Interviewer: How does an antibody grip a site that combines positive charges, small hydrophobic patches and a glycine tail offering little but backbone? Our target is a bacterial MoaD/ThiS family protein, and the binder is an antibody Fv.

Target: MPLLVKLSTTLRKQVPDYDPNAGLEVEFLPGESAEGLIHRLGLDPARIKIIMVNGRSAALEQGLKDGDRVGLFPPVGGG

Starting design: VH: QVQLVQSGAELKKPGASVKLSCKASGYTYTHYFMSWVKQATGQGLEWIGEIDTVNDKIYYNEKFKGRATLTADKSTSTAYMELRSLRSEDSAVYFCAREDPEEDEAIWGTGTTVTVSS VL: DIQMTQSPSSLSASVGDRVTITCKASDHFDYDVAWYQQKPGQAPRLLISGADDLETGVPSRFSGSGTGKDYTLTISSLQPEDFATYYCQQYYHYPYTFGGGTKVEIK

Predicted complex (target, then binder):
Amino acid sequence: MPLLVKLSTTLRKQVPDYDPNAGLEVEFLPGESAEGLIHRLGLDPARIKIIMVNGRSAALEQGLKDGDRVGLFPPVGGG
Amino acid sequence: QVQLVQSGAELKKPGASVKLSCKASGYTYTHYFMSWVKQATGQGLEWIGEIDTVNDKIYYNEKFKGRATLTADKSTSTAYMELRSLRSEDSAVYFCAREDPEEDEAIWGTGTTVTVSS
Amino acid sequence: DIQMTQSPSSLSASVGDRVTITCKASDHFDYDVAWYQQKPGQAPRLLISGADDLETGVPSRFSGSGTGKDYTLTISSLQPEDFATYYCQQYYHYPYTFGGGTKVEIK
């Protein structure tokens, strides 16, 4: 099962061909962490303010599972 | 529709402490950050710091570290900023601002006026 | 720390004028600039995030641009309700920092 990755705001600008309605289907790699996924997408983990896995906050070290839904959220300003 | 309700005006003497509150009301179930911003009368904006309200991680402007303490109470959806050893230059309006990266939202409180005078 | 040098510090303009406000960052970075409007006695209002992303409910006469060190807020046709002080903010690197502000006054 692929991972379903949703990107917010300026992260969308950094990933070619991102469709905000469908999200991004990404090959699941057994043993990969959230941080590993972020790197594989060409994103910088330091620019990710919140990671959500299946609707719950996750750390960079969180191990991913087959078919996980992953939301990546950068800073949005306003404070 | 989230609203930020800040505590009332404070009048303090030099050397005292003040603890300001900022309550997030309405729809508040997401992972968000509460920041604090100082604006002295007729002056610009200065970022004090922010707290991750889920895991309590705090990021301070070094200028305020040691005198400012940011906390959050998850059970009441309230963030606090305590400022110790008050001086006249601490007289300002203090805003809280909520950053919600998941909802792509940012909302400001209306500010709390702190006056430090002898 | 990244300093944001905002210019001009004030300007006078008439309704209908095109207004341009700039912020220059002390270090090169990507995207993470916000622009705020503030009226006396009020909290800042977020207009633009991500350098060029217009916030919901903000009139389309406001626009943002810039990359690297140079960021611009433009008001294409100034309206009476736009007389205010404007601030930029970088949120790329802690501590977050604001520009010094630009007071836009009626001519």

Designer: Every structure here, and every gain, loss or tie, is a computational estimate rather than a measurement. Binder residues carry HC or LC, for heavy or light chain; all others are the target's. Numbering runs sequentially along each chain.

Interviewer: Is LC Y91R with LC Y94H harmful or helpful to the complex?

Designer: Very harmful, by prediction. LC Y91 rests against P75, V76 and G77, while LC Y94 grazes K49. The variant has no reliable pose, so its contacts are unknown, though adding positive charge near K49 may be unfavorable.

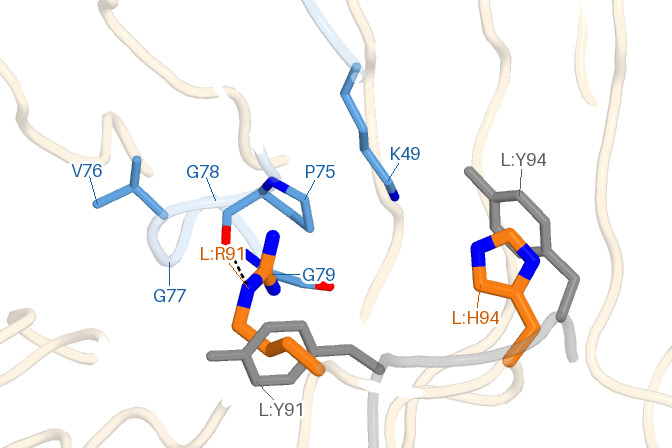
LC Y91R and LC Y94H near K49 and P75 through G79, with old side chains gray, new ones orange and target residues blue. Here and below, any dashes link polar atoms that lie close in one sampled model; the text follows the consensus of the predictions, so the two can differ.

Interviewer: Explain briefly how LC Y96Q changes binding.

Designer: It sharply erodes predicted binding. The tyrosine hydrogen-bonds to K49, and glutamine may fall short, but no dependable pose confirms that.

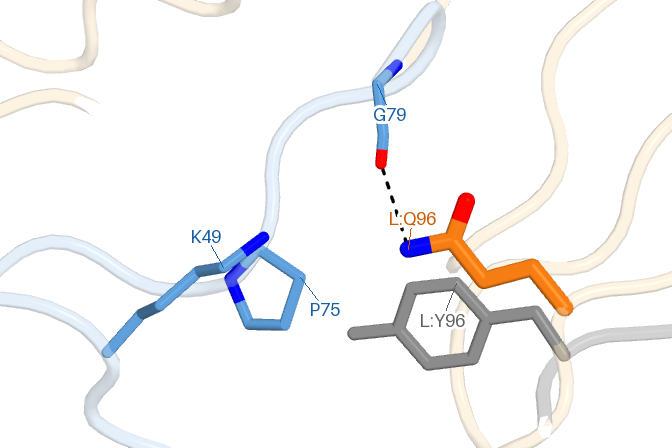
LC Y96Q near target K49, P75 and G79.

Interviewer: Is LC Y31D with LC Y92D worth synthesizing for tighter binding?

Designer: No, it is predicted to bind worse. The rings lie against T10 and R47, respectively. Aspartates may sacrifice that packing, although the new pose is uncertain.

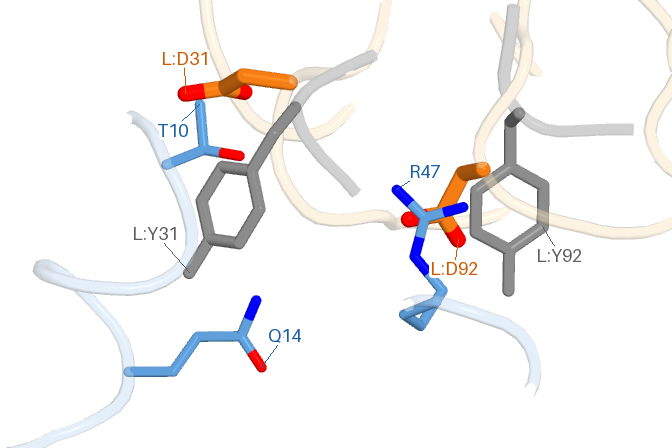
LC Y31D and LC Y92D near target T10, Q14 and R47.

Interviewer: Does HC D104E with LC S49F harm or help?

Designer: It helps in the model, and becomes the baseline. HC D104 simply touches T9; the longer glutamate hydrogen-bonds to its side chain and backbone and reaches V76. LC F49 packs against V76, which serine only brushed. Either substitution could account for the gain, which comes despite HC H31 losing its bond to S57.

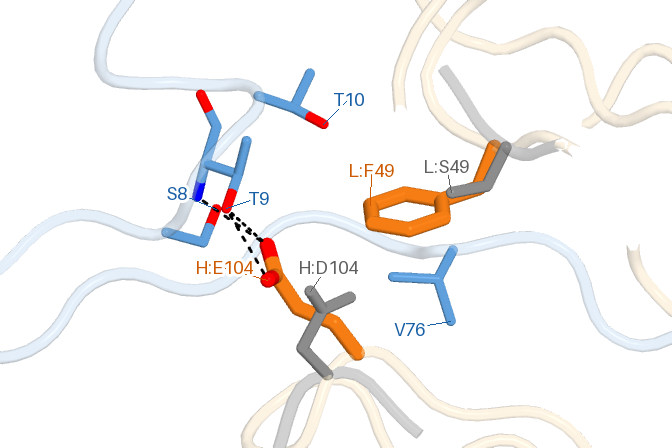
HC D104E and LC S49F near target S8, T9, T10 and V76.

Interviewer: How does HC F33V with HC P101L change binding?

Designer: Predicted binding falls steeply. Both original residues contact K49 and I50. Leucine adds P75 and V76, but valine loses I50, so the aromatic ring may matter more than the added reach.

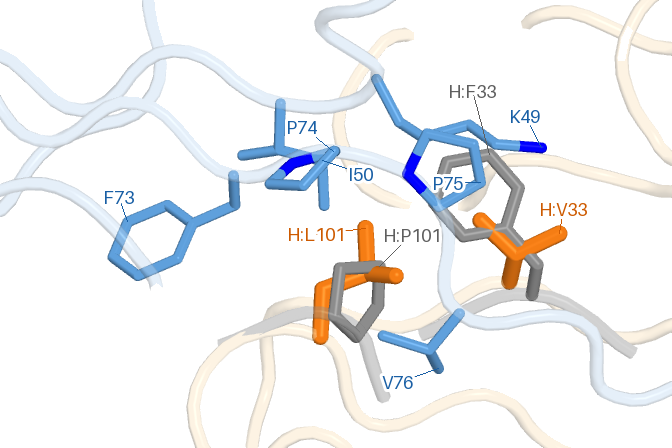
HC F33V and HC P101L near target K49, I50 and F73 through V76.

Interviewer: Is LC Y92N worth making?

Designer: Probably not; computed binding looks unchanged, so the baseline stays. Tyrosine packs against R47 and bonds to it through its own backbone, whereas asparagine hardly reaches it. That contact seems dispensable here.

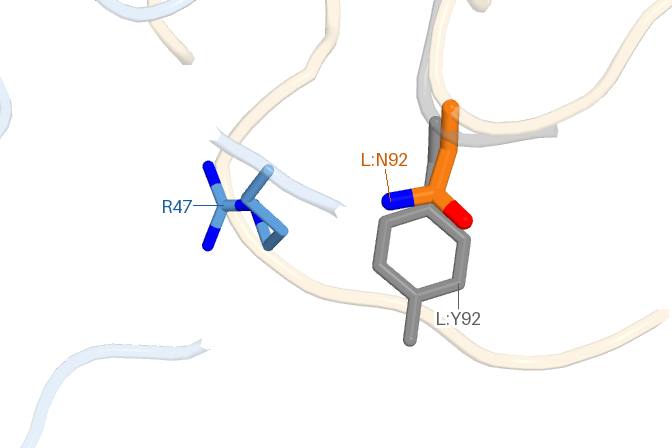
LC Y92N near target R47.

Interviewer: Is HC E50D with HC E102D harmful or helpful?

Designer: The prediction is severe harm. HC E50 forms a salt bridge with K49, and HC E102 lies against M52 and F73. Aspartate keeps the charge but is a carbon shorter, suggesting that reach matters, though the variant's pose is unresolved.

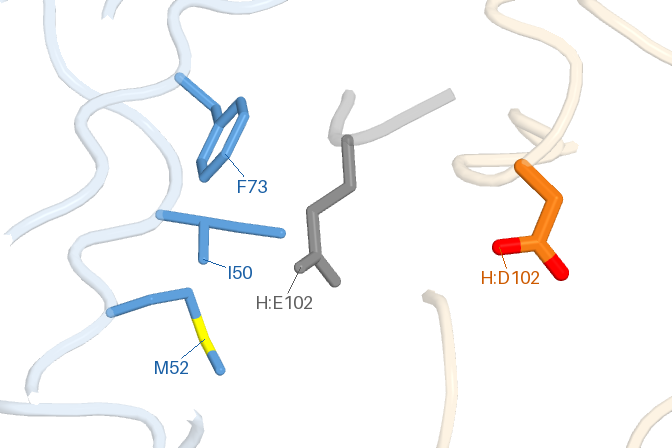
HC E102D, laid onto the earlier design's pose, near target I50, M52 and F73.

Interviewer: What does HC P101L with HC E102M do to binding?

Designer: It weakens modelled binding. Leucine keeps proline's K49 and I50 contacts and adds F73, P74 and P75; methionine keeps F73 but loses M52. Proline's rigidity may serve this loop better than extra hydrophobic surface.

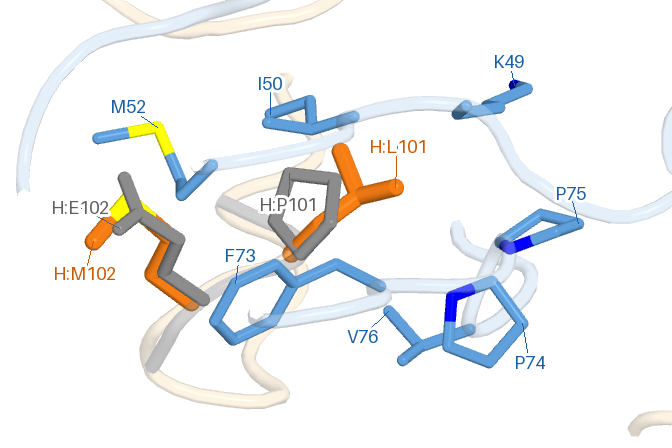
HC P101L and HC E102M near target K49, I50, M52 and F73 through V76.

Interviewer: Would HC A106V with LC Y91T merit synthesis?

Designer: Likely yes: predicted binding improves, and both join the baseline. Alanine only skims G78, whereas valine lines V76, G77 and G78. Threonine keeps P75 but gives up tyrosine's V76 and G77 contacts, and the hydrogen bond from HC S35 moves from G78 to G79. Shifting bulk between the chains may seat the tail better.

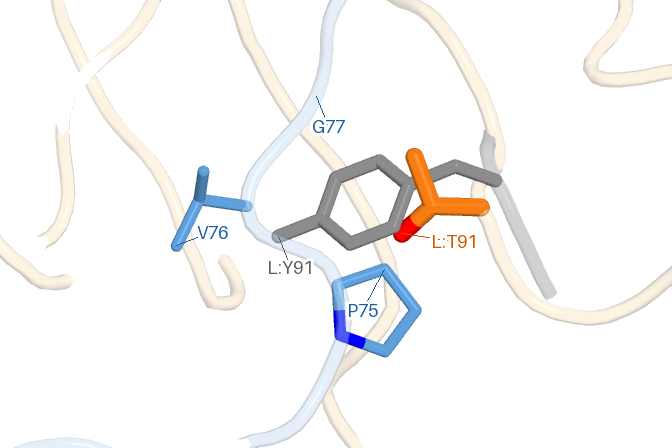
LC Y91T near target P75, V76 and G77.

Interviewer: Does HC P101F with LC D53Q hurt or help?

Designer: It hurts badly in the model. Phenylalanine adds F73 to proline's contacts, but glutamine loses aspartate's hydrogen bond to T10 and salt bridge with K13. LC Y96 also loses its bond to K49. The extra packing apparently cannot compensate.

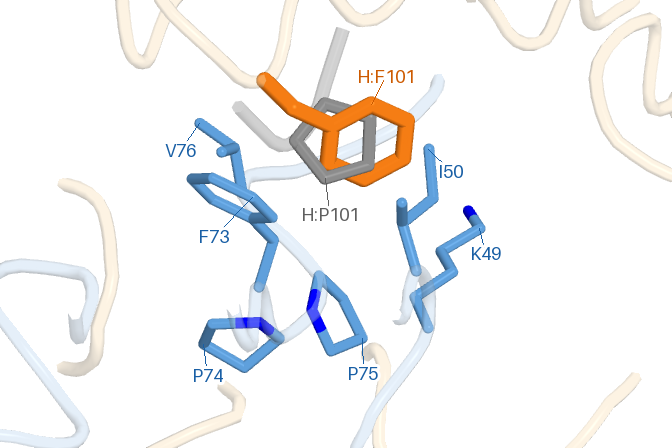
HC P101F near target K49, I50 and F73 through V76.

Interviewer: Describe the effect of LC D52F with LC D53E.

Designer: Expected binding drops. Phenylalanine replaces a salt bridge to K13 with simple packing. Glutamate retains its own bridge to K13 but loses the T10 hydrogen bond. This polar patch seems to prefer the aspartates.

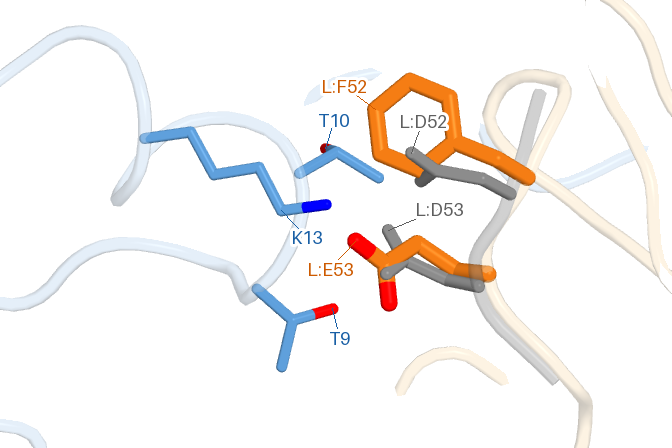
LC D52F and LC D53E near target T9, T10 and K13.

Interviewer: Is LC F49S with LC T91Y worth synthesizing?

Designer: No, restoring these starting residues lowers predicted binding. Serine still contacts V76, and tyrosine extends from P75 to V76 and G77 again, while HC S35 switches back to G78. HC V106 remains, so its value may depend on its light-chain neighbors.

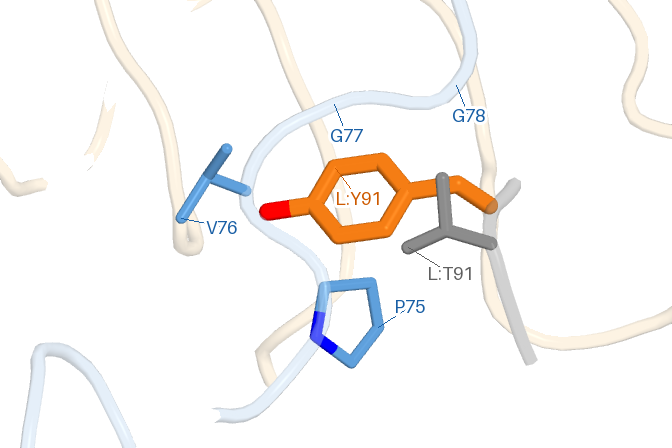
LC T91Y near target P75 through G78.

Interviewer: Is LC F49L with LC Y92L harmful or helpful?

Designer: Strongly harmful, as computed. LC L49 keeps V76 and adds T9, LC L92 nearly loses R47, and HC V106 leaves V76. Since asparagine at LC 92 is tolerated, I suspect disturbed packing around V76, but the trial cannot separate the substitutions.

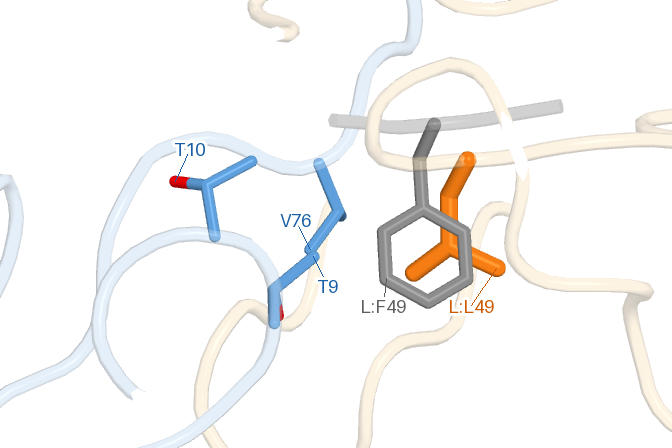
LC F49L near target T9, T10 and V76.

Interviewer: How does HC F33Y with LC A34L alter binding?

Designer: It greatly reduces predicted binding. Tyrosine keeps the ring's packing and adds a bond to the K49 backbone; leucine presses on V76 and G77, which alanine scarcely meets. However, HC W47 loses its G79 bond and HC E104 leaves V76, perhaps because the tail is crowded.

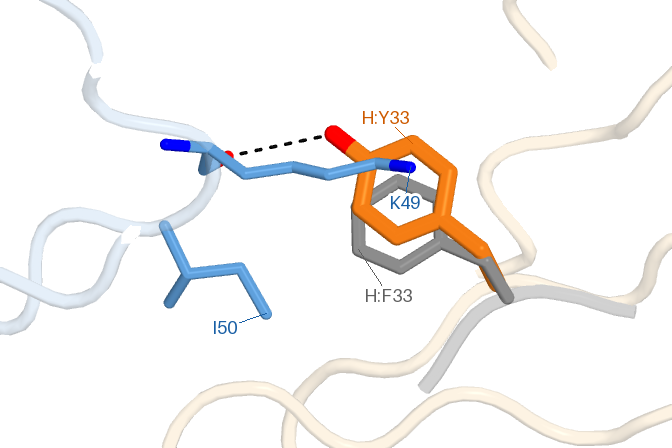
HC F33Y near target K49 and I50.

Interviewer: Should I make LC Y31Q for tighter binding?

Designer: Probably not; modelled binding is about the same, and the baseline keeps tyrosine. Its ring contacts T10, L11, Q14 and R47, while glutamine merely grazes R47. A broad contact need not contribute much.

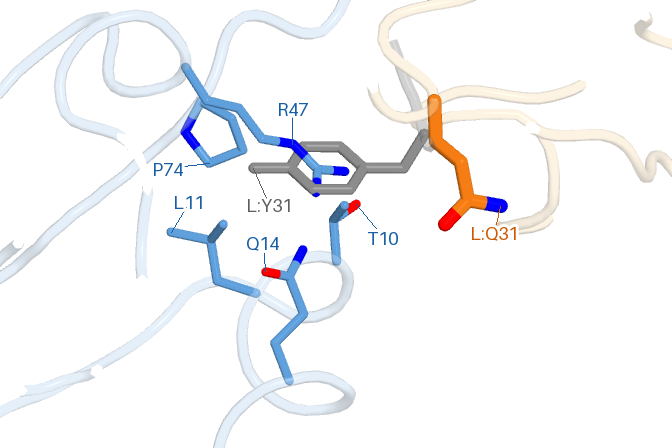
LC Y31Q near target T10, L11, Q14, R47 and P74.

Interviewer: Does HC I58T harm or help the complex?

Designer: It is predicted to help, and enters the baseline. Neither side chain steadily touches the target. The HC W47 hydrogen bond shifts from G79 to G78 and some tail packing is lost, but the contacts do not explain the gain.

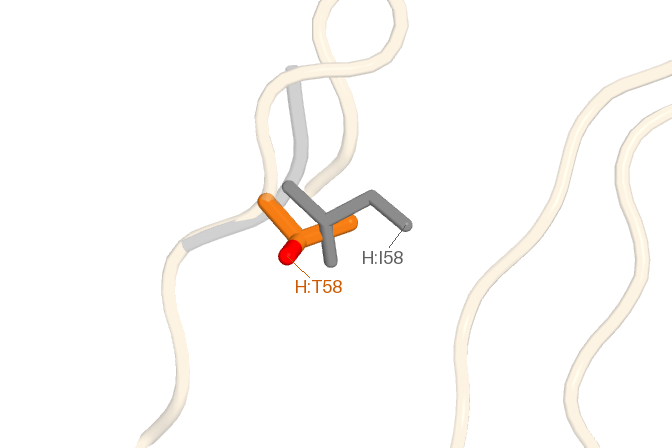
HC I58T, with no target residue close enough to draw.

Interviewer: Explain what HC E105T with LC E55K does.

Designer: Computed binding declines sharply. HC 105 only brushes V76 and LC 55 makes no lasting target contact, before or after. Elsewhere, packing against V76 and G79 diminishes. The cause may be indirect, or a less negative binder may suit this basic site poorly.

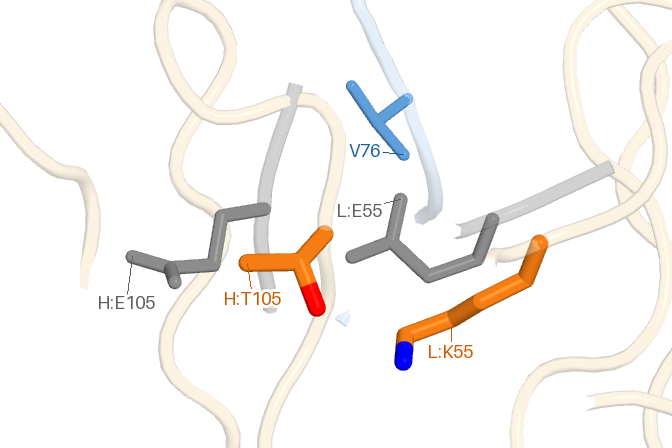
HC E105T and LC E55K with target V76.

Interviewer: Is LC T91W with LC Y94Q worth making?

Designer: No, it is expected to bind far worse. Tryptophan adds P75 to threonine's G77 contact, and glutamine loses a faint touch on K49. HC S35 and HC W47 lose hydrogen bonds to the tail, suggesting that the large ring displaces it.

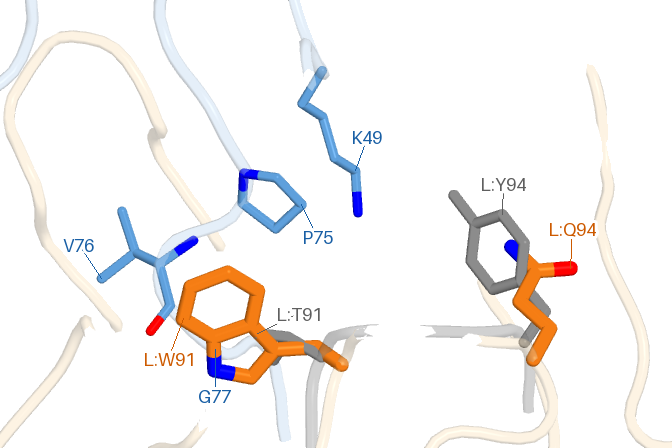
LC T91W and LC Y94Q near target K49, P75, V76 and G77.

Interviewer: Which design comes out best overall?

Designer: The one carrying HC I58T, HC D104E, HC A106V, LC S49F and LC Y91T. It is predicted to bind far better than the start, with a confidently modelled interface.

Final design: VH: QVQLVQSGAELKKPGASVKLSCKASGYTYTHYFMSWVKQATGQGLEWIGEIDTVNDKTYYNEKFKGRATLTADKSTSTAYMELRSLRSEDSAVYFCAREDPEEEEVIWGTGTTVTVSS VL: DIQMTQSPSSLSASVGDRVTITCKASDHFDYDVAWYQQKPGQAPRLLIFGADDLETGVPSRFSGSGTGKDYTLTISSLQPEDFATYYCQQTYHYPYTFGGGTKVEIK

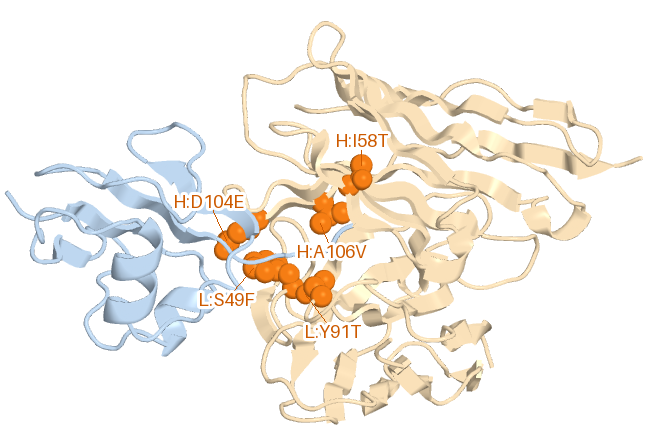
The final complex, with the target pale blue, the binder pale orange and side chains that differ from the start as orange spheres.

Interviewer: What does this target want from a binder?

Designer: The predictions favor a snug, polar-lined pocket for the tail. HC S35, HC W47, HC E99, LC Y36 and LC Q89 hydrogen-bond to its backbone. Hydrophobic HC V106 and aromatic LC F49 cover V76, alongside a small residue at LC 91.

They also favor acids of suitable length: glutamates at HC 50 and HC 99 for K49, glutamate at HC 104 for T9, and aspartates at LC 52 and LC 53 for K13. Around K49 and I50, they support keeping HC F33, HC P101 and LC Y96. LC 31 and LC 92 each tolerate a neutral amide.

They argue against bulky residues at LC 34 or LC 91, added positive charge, and trading polar bonds for extra packing, though these warnings rest on paired substitutions whose individual effects remain uncertain.